Scientist: How does a binder cover exposed hydrophobic side chains while satisfying the acidic groups and backbone beside them? That is the problem on this sigma factor-like helix-turn-helix DNA-binding protein from Microbacteriaceae.

The target is: MTYTSRAHREGNWWIVQNDQFPGAISQVRRLDLAADAQREAIAFVAEVDQDEVTVVIRAELEPALARSLEEAAALRAEAEAKEARALSLRRAIAVSLKDDGLTLRDIAVVLGVSYQRVHQLVHEGEPALAAS

The starting nanobody is: QWQLVESGGGLVQAGGSLRLSCTASGFTLSEYLLGWYRQTAGNEREWVAFILLIGFPYYADSVKGRFTISRDNAKNTVYLQMNSLKPEDTAVYYCAARGYDGAHHSWGQGTPVTVSS

Co-folded model of the target and the binder:
Amino acid sequence: MTYTSRAHREGNWWIVQNDQFPGAISQVRRLDLAADAQREAIAFVAEVDQDEVTVVIRAELEPALARSLEEAAALRAEAEAKEARALSLRRAIAVSLKDDGLTLRDIAVVLGVSYQRVHQLVHEGEPALAAS
Amino acid sequence: QWQLVESGGGLVQAGGSLRLSCTASGFTLSEYLLGWYRQTAGNEREWVAFILLIGFPYYADSVKGRFTISRDNAKNTVYLQMNSLKPEDTAVYYCAARGYDGAHHSWGQGTPVTVSS
């Protein structure tokens, strides 16, 4: 079962409280320790094994910072999708030009990448045994 | 040999006060996260109050302003001062101690509280 916990700062500590079991409260020095501490706290309160607990930690941020973080994540996802599409197009171009008889060096100039990169684009996924 | 023993429960009229105590034996409470919970018949345990190692108390909304959690490390005891009691506060009250590393966790036996009228 997946639980959600919220973490906020108190002095030099992170205080982490579970949404489903509010009595599962943890105190940790570093946020990266919060998930393990919450797994223990939730397991104790709910009387289940720690191995059965999955918890997601959400740090409480000021609303403006939270919105900025979400925008940054969305922009990152868009950039990744656009890069994947550009890679697909460049691979298709590289294959087509190779079929037309251009050398890998010719294709590298057309695409603006290294000839090693062109080799990867036209031979992607080639097994190591086949490469020898 | 690790034990938590609650005491101080009983029958009280609405508007009255009680102080619950929970004393540890076999281990030292000062290194533990401490809480109070309560349970009515046929229901899950409800969280009431919690006190951090750094001493900050947390309370369920239903008891804020009426209940106070505190600890006395010299007596190895955690307290729950319950004021302005209501019939809805009727329950068996449990204390709990939890460590940081999961090497421990303990519930007391419970102390019944009945708020009449």

Colleague: Every structure and outcome here is predicted, and none is measured. Numbering runs sequentially along each chain, without an antibody scheme.

Scientist: Is binding enhanced by changing the binder's I to H at position 54 and S to I at 106?

Colleague: Yes, predicted binding is enhanced, and this mutant becomes the running best. In CDR2, I54 lies against target W13 and Q27, whereas H54 only grazes E10 and Q27. Either residue at 106 brushes target F44. The gain may lie nearby, as binder L33 now meets target S26 and Q27, and binder L53 meets W13.

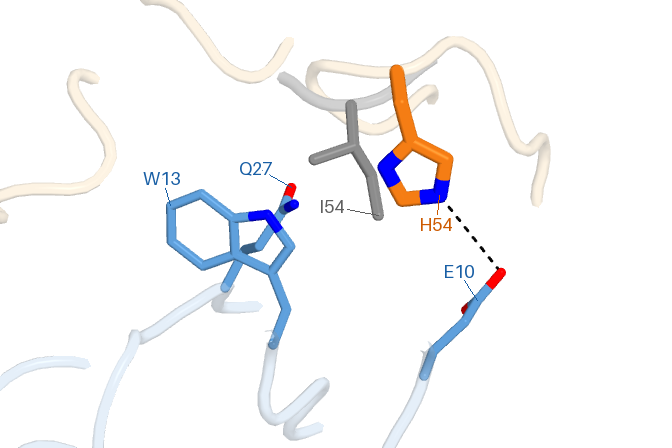
I to H at 54 near target E10, W13 and Q27, with the old side chain gray, the new orange and the target blue. Dashes in these pictures mark polar contacts in a single prediction; the text follows the consensus of the predictions, so the two can differ.

Scientist: Do F to H at 50 and I to N at 106 make a weaker binder?

Colleague: Yes, weaker by prediction. H50 still contacts target I25 and N106 still brushes F44, but binder L33 loses target S26 and L53 loses W13. A polar ring may suit I25 less well.

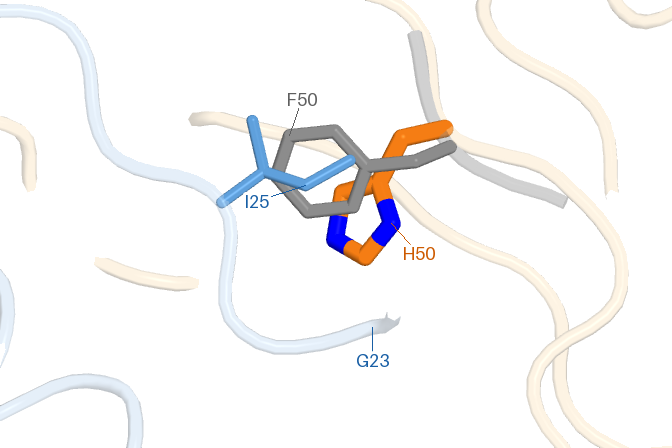
F to H at 50, with target G23 and I25.

Scientist: What happens to affinity with L to F at 53, R to Q at 98 and G to P at 102?

Colleague: Computed affinity falls. In CDR3, R98 hydrogen-bonds to the target's I25 backbone and rests on A41 and F44, while Q98 keeps only F44. F53 loses target W13. P102 sits closer against target E40, apparently without compensating.

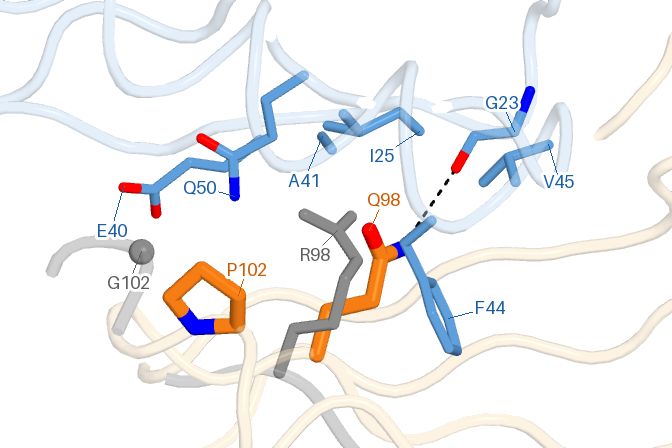
R to Q at 98 and G to P at 102, with target I25, E40, A41 and F44.

Scientist: Any binding benefit from F to M at 50, L to P at 52 and L to K at 53?

Colleague: None, they are a predicted liability. M50 keeps target I25, but P52 loses I15, and K53 retains only its backbone hydrogen bond to Q27. Binder L33 also leaves Q27. The lost packing probably outweighs H54's new contacts with target W13 and Q27.

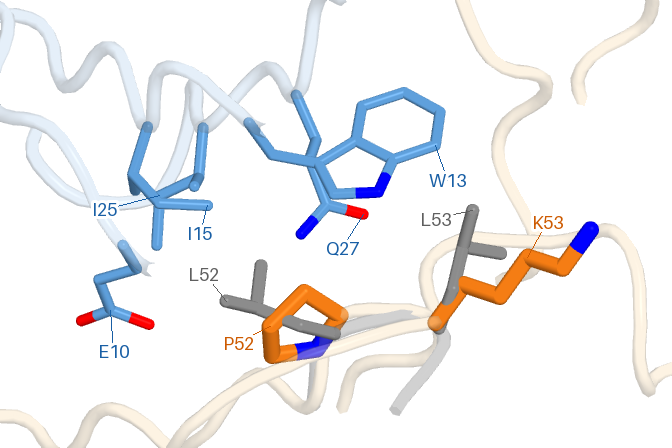
L to P at 52 and L to K at 53, with target W13, I15 and Q27.

Scientist: With Y to R at 58, R to L at 98 and G to A at 102, does the mutant retain less affinity than the running best?

Colleague: Yes, it is expected to retain less. Y58 covers target I15 and I25, whereas R58 hydrogen-bonds to Q17. L98 loses the bond to I25, and A102 gains a backbone bond to target E40. Uncovering the isoleucines may be the cost, though no substitution is isolated.

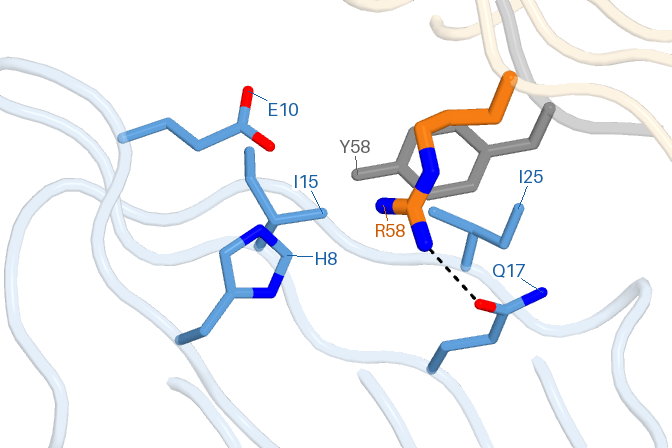
Y to R at 58, with target I15, Q17 and I25.

Scientist: Does L to F at 53 alone weaken binding?

Colleague: Yes, in the model it does. F53 still touches target W13 and Q27, but its backbone hydrogen bond to Q27 disappears, while binder H54 gains a bond to W13. The bulkier ring may fit this spot less well than leucine.

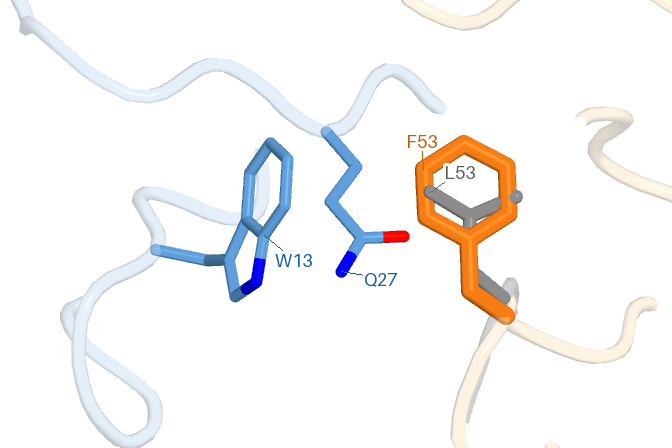
L to F at 53, with target W13 and Q27.

Scientist: Is binding enhanced by L to T at 33, F to V at 50 and G to Y at 102?

Colleague: No, predicted binding is diminished. T33, in CDR1, loses target S26 and Q27, and the small V50 hardly reaches I25. Y102 finds target Q50 and the V48 backbone. Binder L52 and H54 gain contacts, but L53 loses its hold, suggesting a shifted pose.

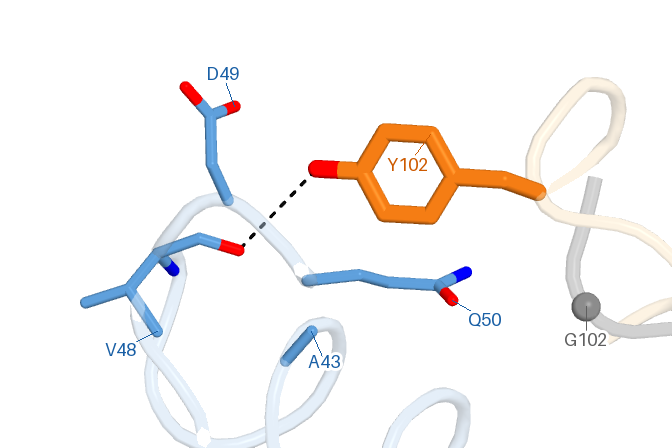
G to Y at 102 near target V48 and Q50, with the old binder laid onto the new pose.

Scientist: Do F to H at 56, Y to W at 100 and H to Y at 105 make a weaker binder?

Colleague: No, modelled binding is about unchanged, so the running best stays. H56 adds a hydrogen bond to target E10, W100 meets W13 as tyrosine does, and Y105 extends from F44 onto E40 and A41. The contacts don't explain the lack of gain.

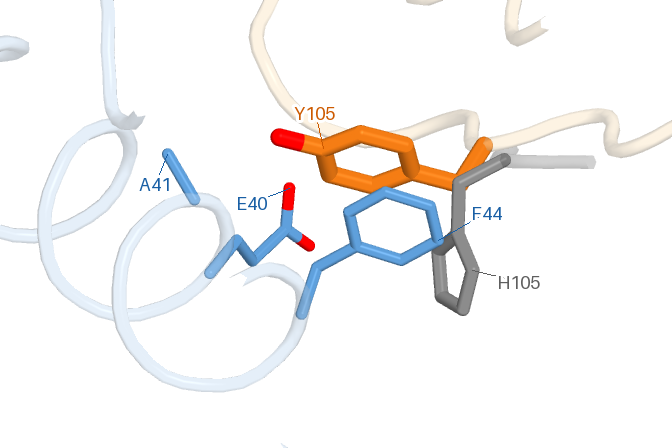
H to Y at 105, with target E40, A41 and F44.

Scientist: What happens to affinity with L to G at 53 and A to G at 103?

Colleague: Predicted affinity falls sharply, and no reliable bound arrangement emerges. A103 has no lasting target contact, so losing L53's hold on target W13 and Q27 is the likelier cause. Glycines could also loosen both loops.

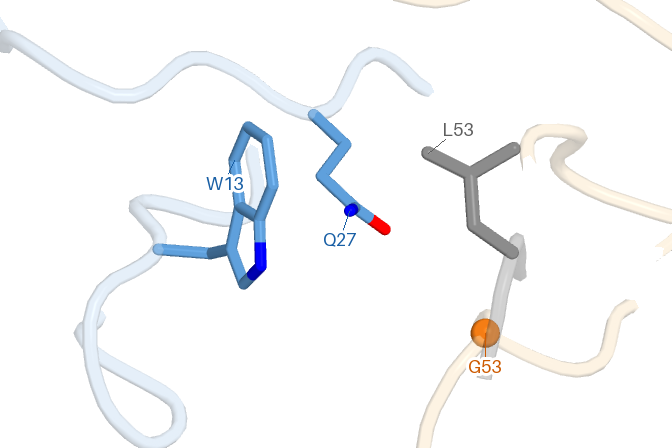
L to G at 53, with target W13 and Q27.

Scientist: Any benefit from R to L at 98 and Y to N at 100?

Colleague: No predicted benefit or harm, and neither is kept. L98 holds target F44 but loses I25 and A41. Position 100 trades contact with target W13 for a hydrogen bond to the Q27 backbone, which may compensate.

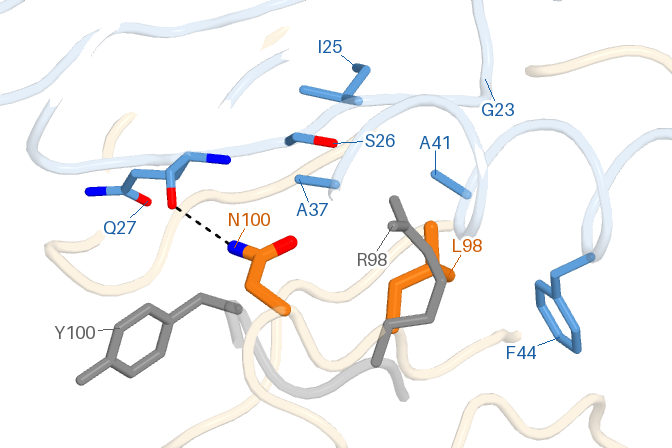
R to L at 98 and Y to N at 100, with target I25, Q27, A41 and F44.

Scientist: Does a mutant with F to S at 56, P to T at 57 and I to S at 106 retain less affinity?

Colleague: No, it is predicted to hold more, and all three carry forward. Where F56 grazes target E10, S56 hydrogen-bonds to it, and a hydroxyl plausibly suits that carboxylate better. Binder H54 also settles against target W13. Position 57 stays off the target and 106 still brushes F44, but credit can't be divided.

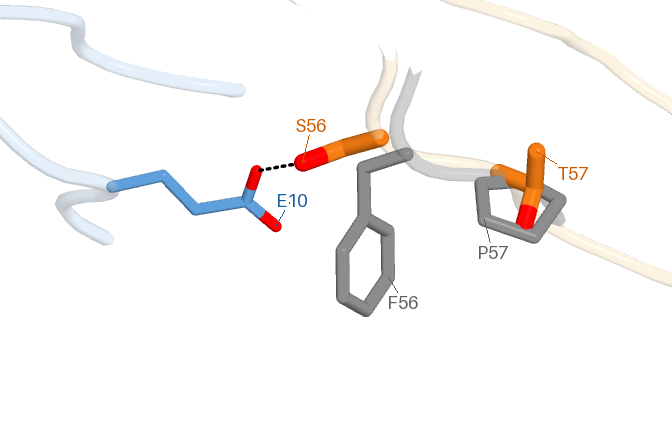
F to S at 56 and P to T at 57, with target E10.

Scientist: Do H to Y at 54 and R to L at 98 weaken binding?

Colleague: Yes, by prediction. In the running best, H54 hydrogen-bonds to target E10 and Q27, while Y54 keeps only the W13 contact. L98 loses target I25 and A41, and binder L53 loses its bond to Q27. Those missing hydrogen bonds probably matter.

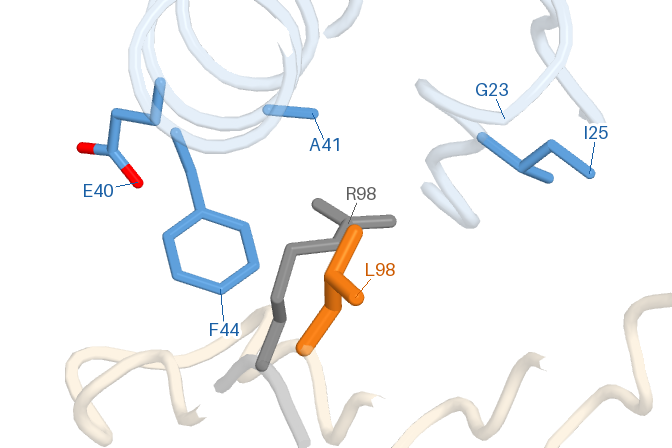
R to L at 98, with target I25, A41 and F44.

Scientist: Is binding enhanced by L to T at 52?

Colleague: No, computed binding is diminished. Both residues touch target I15, so contacts alone don't explain it. Smaller, polar threonine may bury that isoleucine less well.

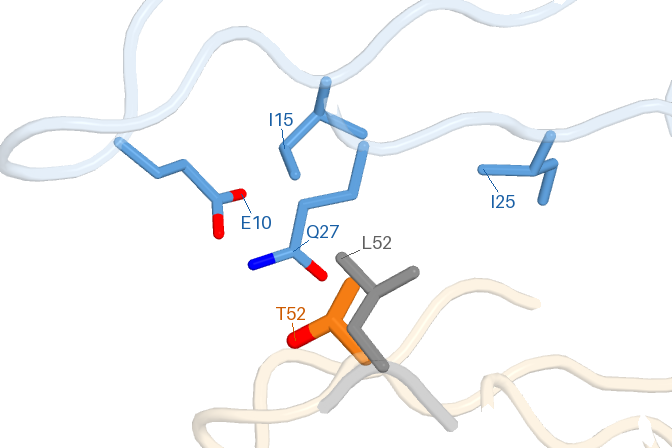
L to T at 52, with target I15, I25 and Q27.

Scientist: Does reverting H to I at 54 make a weaker binder?

Colleague: Yes, weaker in the model. Isoleucine cannot make histidine's hydrogen bonds to target E10 and Q27, and it merely skims W13. Binder L53 also stops packing against Q27. This suggests that the polar ring itself contributes.

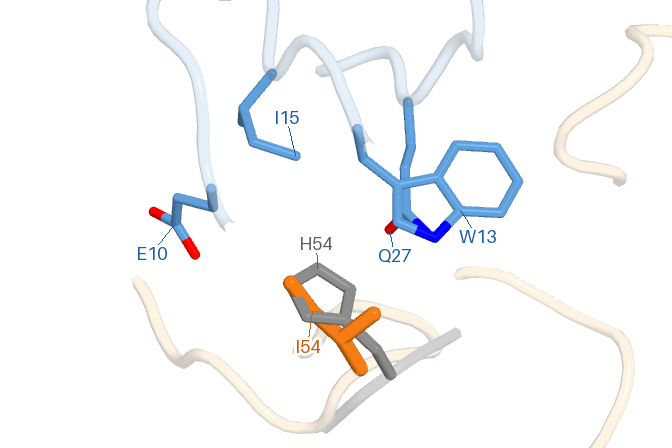
H to I at 54, with target E10, W13 and Q27.

Scientist: What happens to affinity with H to S at 105?

Colleague: Predicted affinity rises, and the substitution is kept. H105 hydrogen-bonds to target E40 and lies against E40 and F44, while S105 touches only F44. The contacts don't account for the gain.

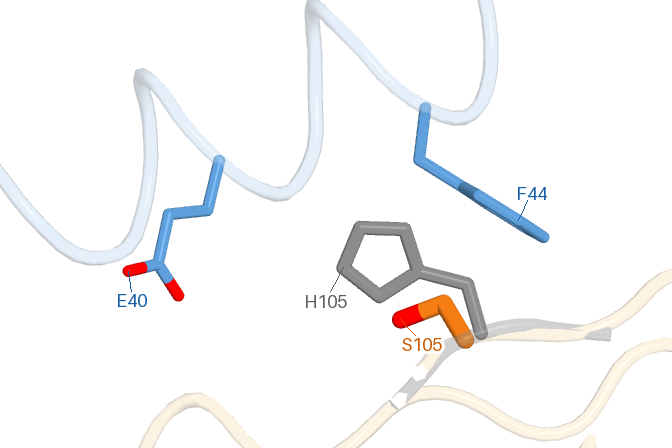
H to S at 105, with target E40 and F44.

Scientist: Any benefit from E to D at 31?

Colleague: Neither benefit nor harm is predicted, so E31 stays. Neither acid at this CDR1 position makes a lasting target contact.

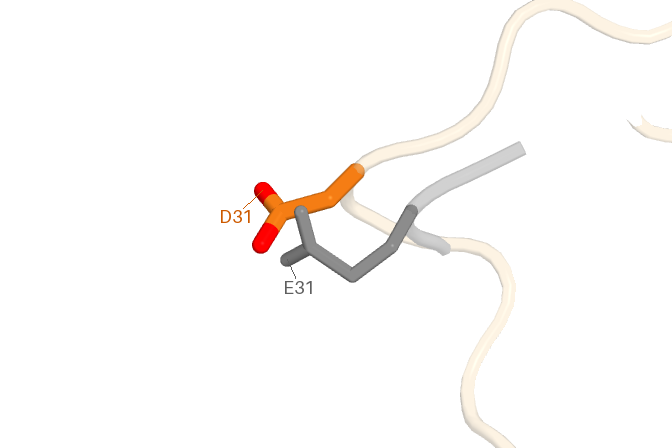
E to D at 31, with no target residue near enough to draw.

Scientist: Which design is best overall?

Colleague: The one carrying H54, S56, T57 and S105, with 106 back to serine. It is predicted to bind far better than the start, with moderate confidence in its interface.

Its sequence is: QWQLVESGGGLVQAGGSLRLSCTASGFTLSEYLLGWYRQTAGNEREWVAFILLHGSTYYADSVKGRFTISRDNAKNTVYLQMNSLKPEDTAVYYCAARGYDGAHSSWGQGTPVTVSS

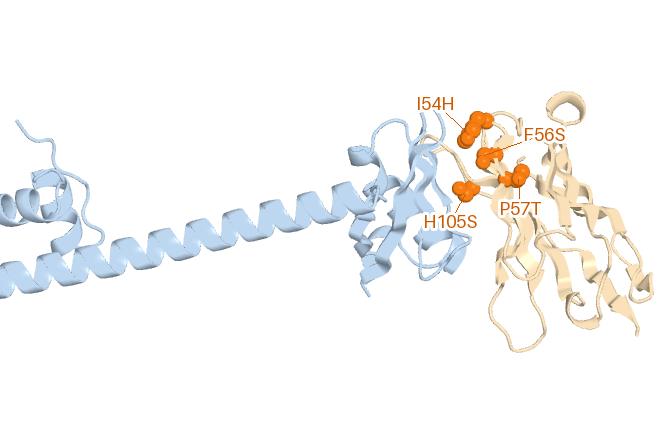
The final complex, with the target pale blue, the binder pale orange and side chains that differ from the start as orange spheres.

Scientist: What does this target want from a binder?

Colleague: The predictions favor hydrophobic cover for the target's strands, with binder F50, L52 and Y58 over I15 and I25, and L53 against W13, its backbone bonded to Q27. Beside these, they favor hydrogen-bonding side chains facing target E10, namely histidine at 54 and, less certainly, serine at 56.

On the helix, binder A96, R98, S105 and W107 surround target F44, with serine preferred to histidine at 105. R98 also bonds to the target backbone, though leucine is tolerated there alongside N100. Framework Y37 and W47 meet the target's G23 loop, and R45 pairs with target E47, but these go untested.

The predictions argue against phenylalanine at 53, threonine at 52 and isoleucine at 54. Mutants with several substitutions also caution against glycine at 53 and against replacing F50 or Y58.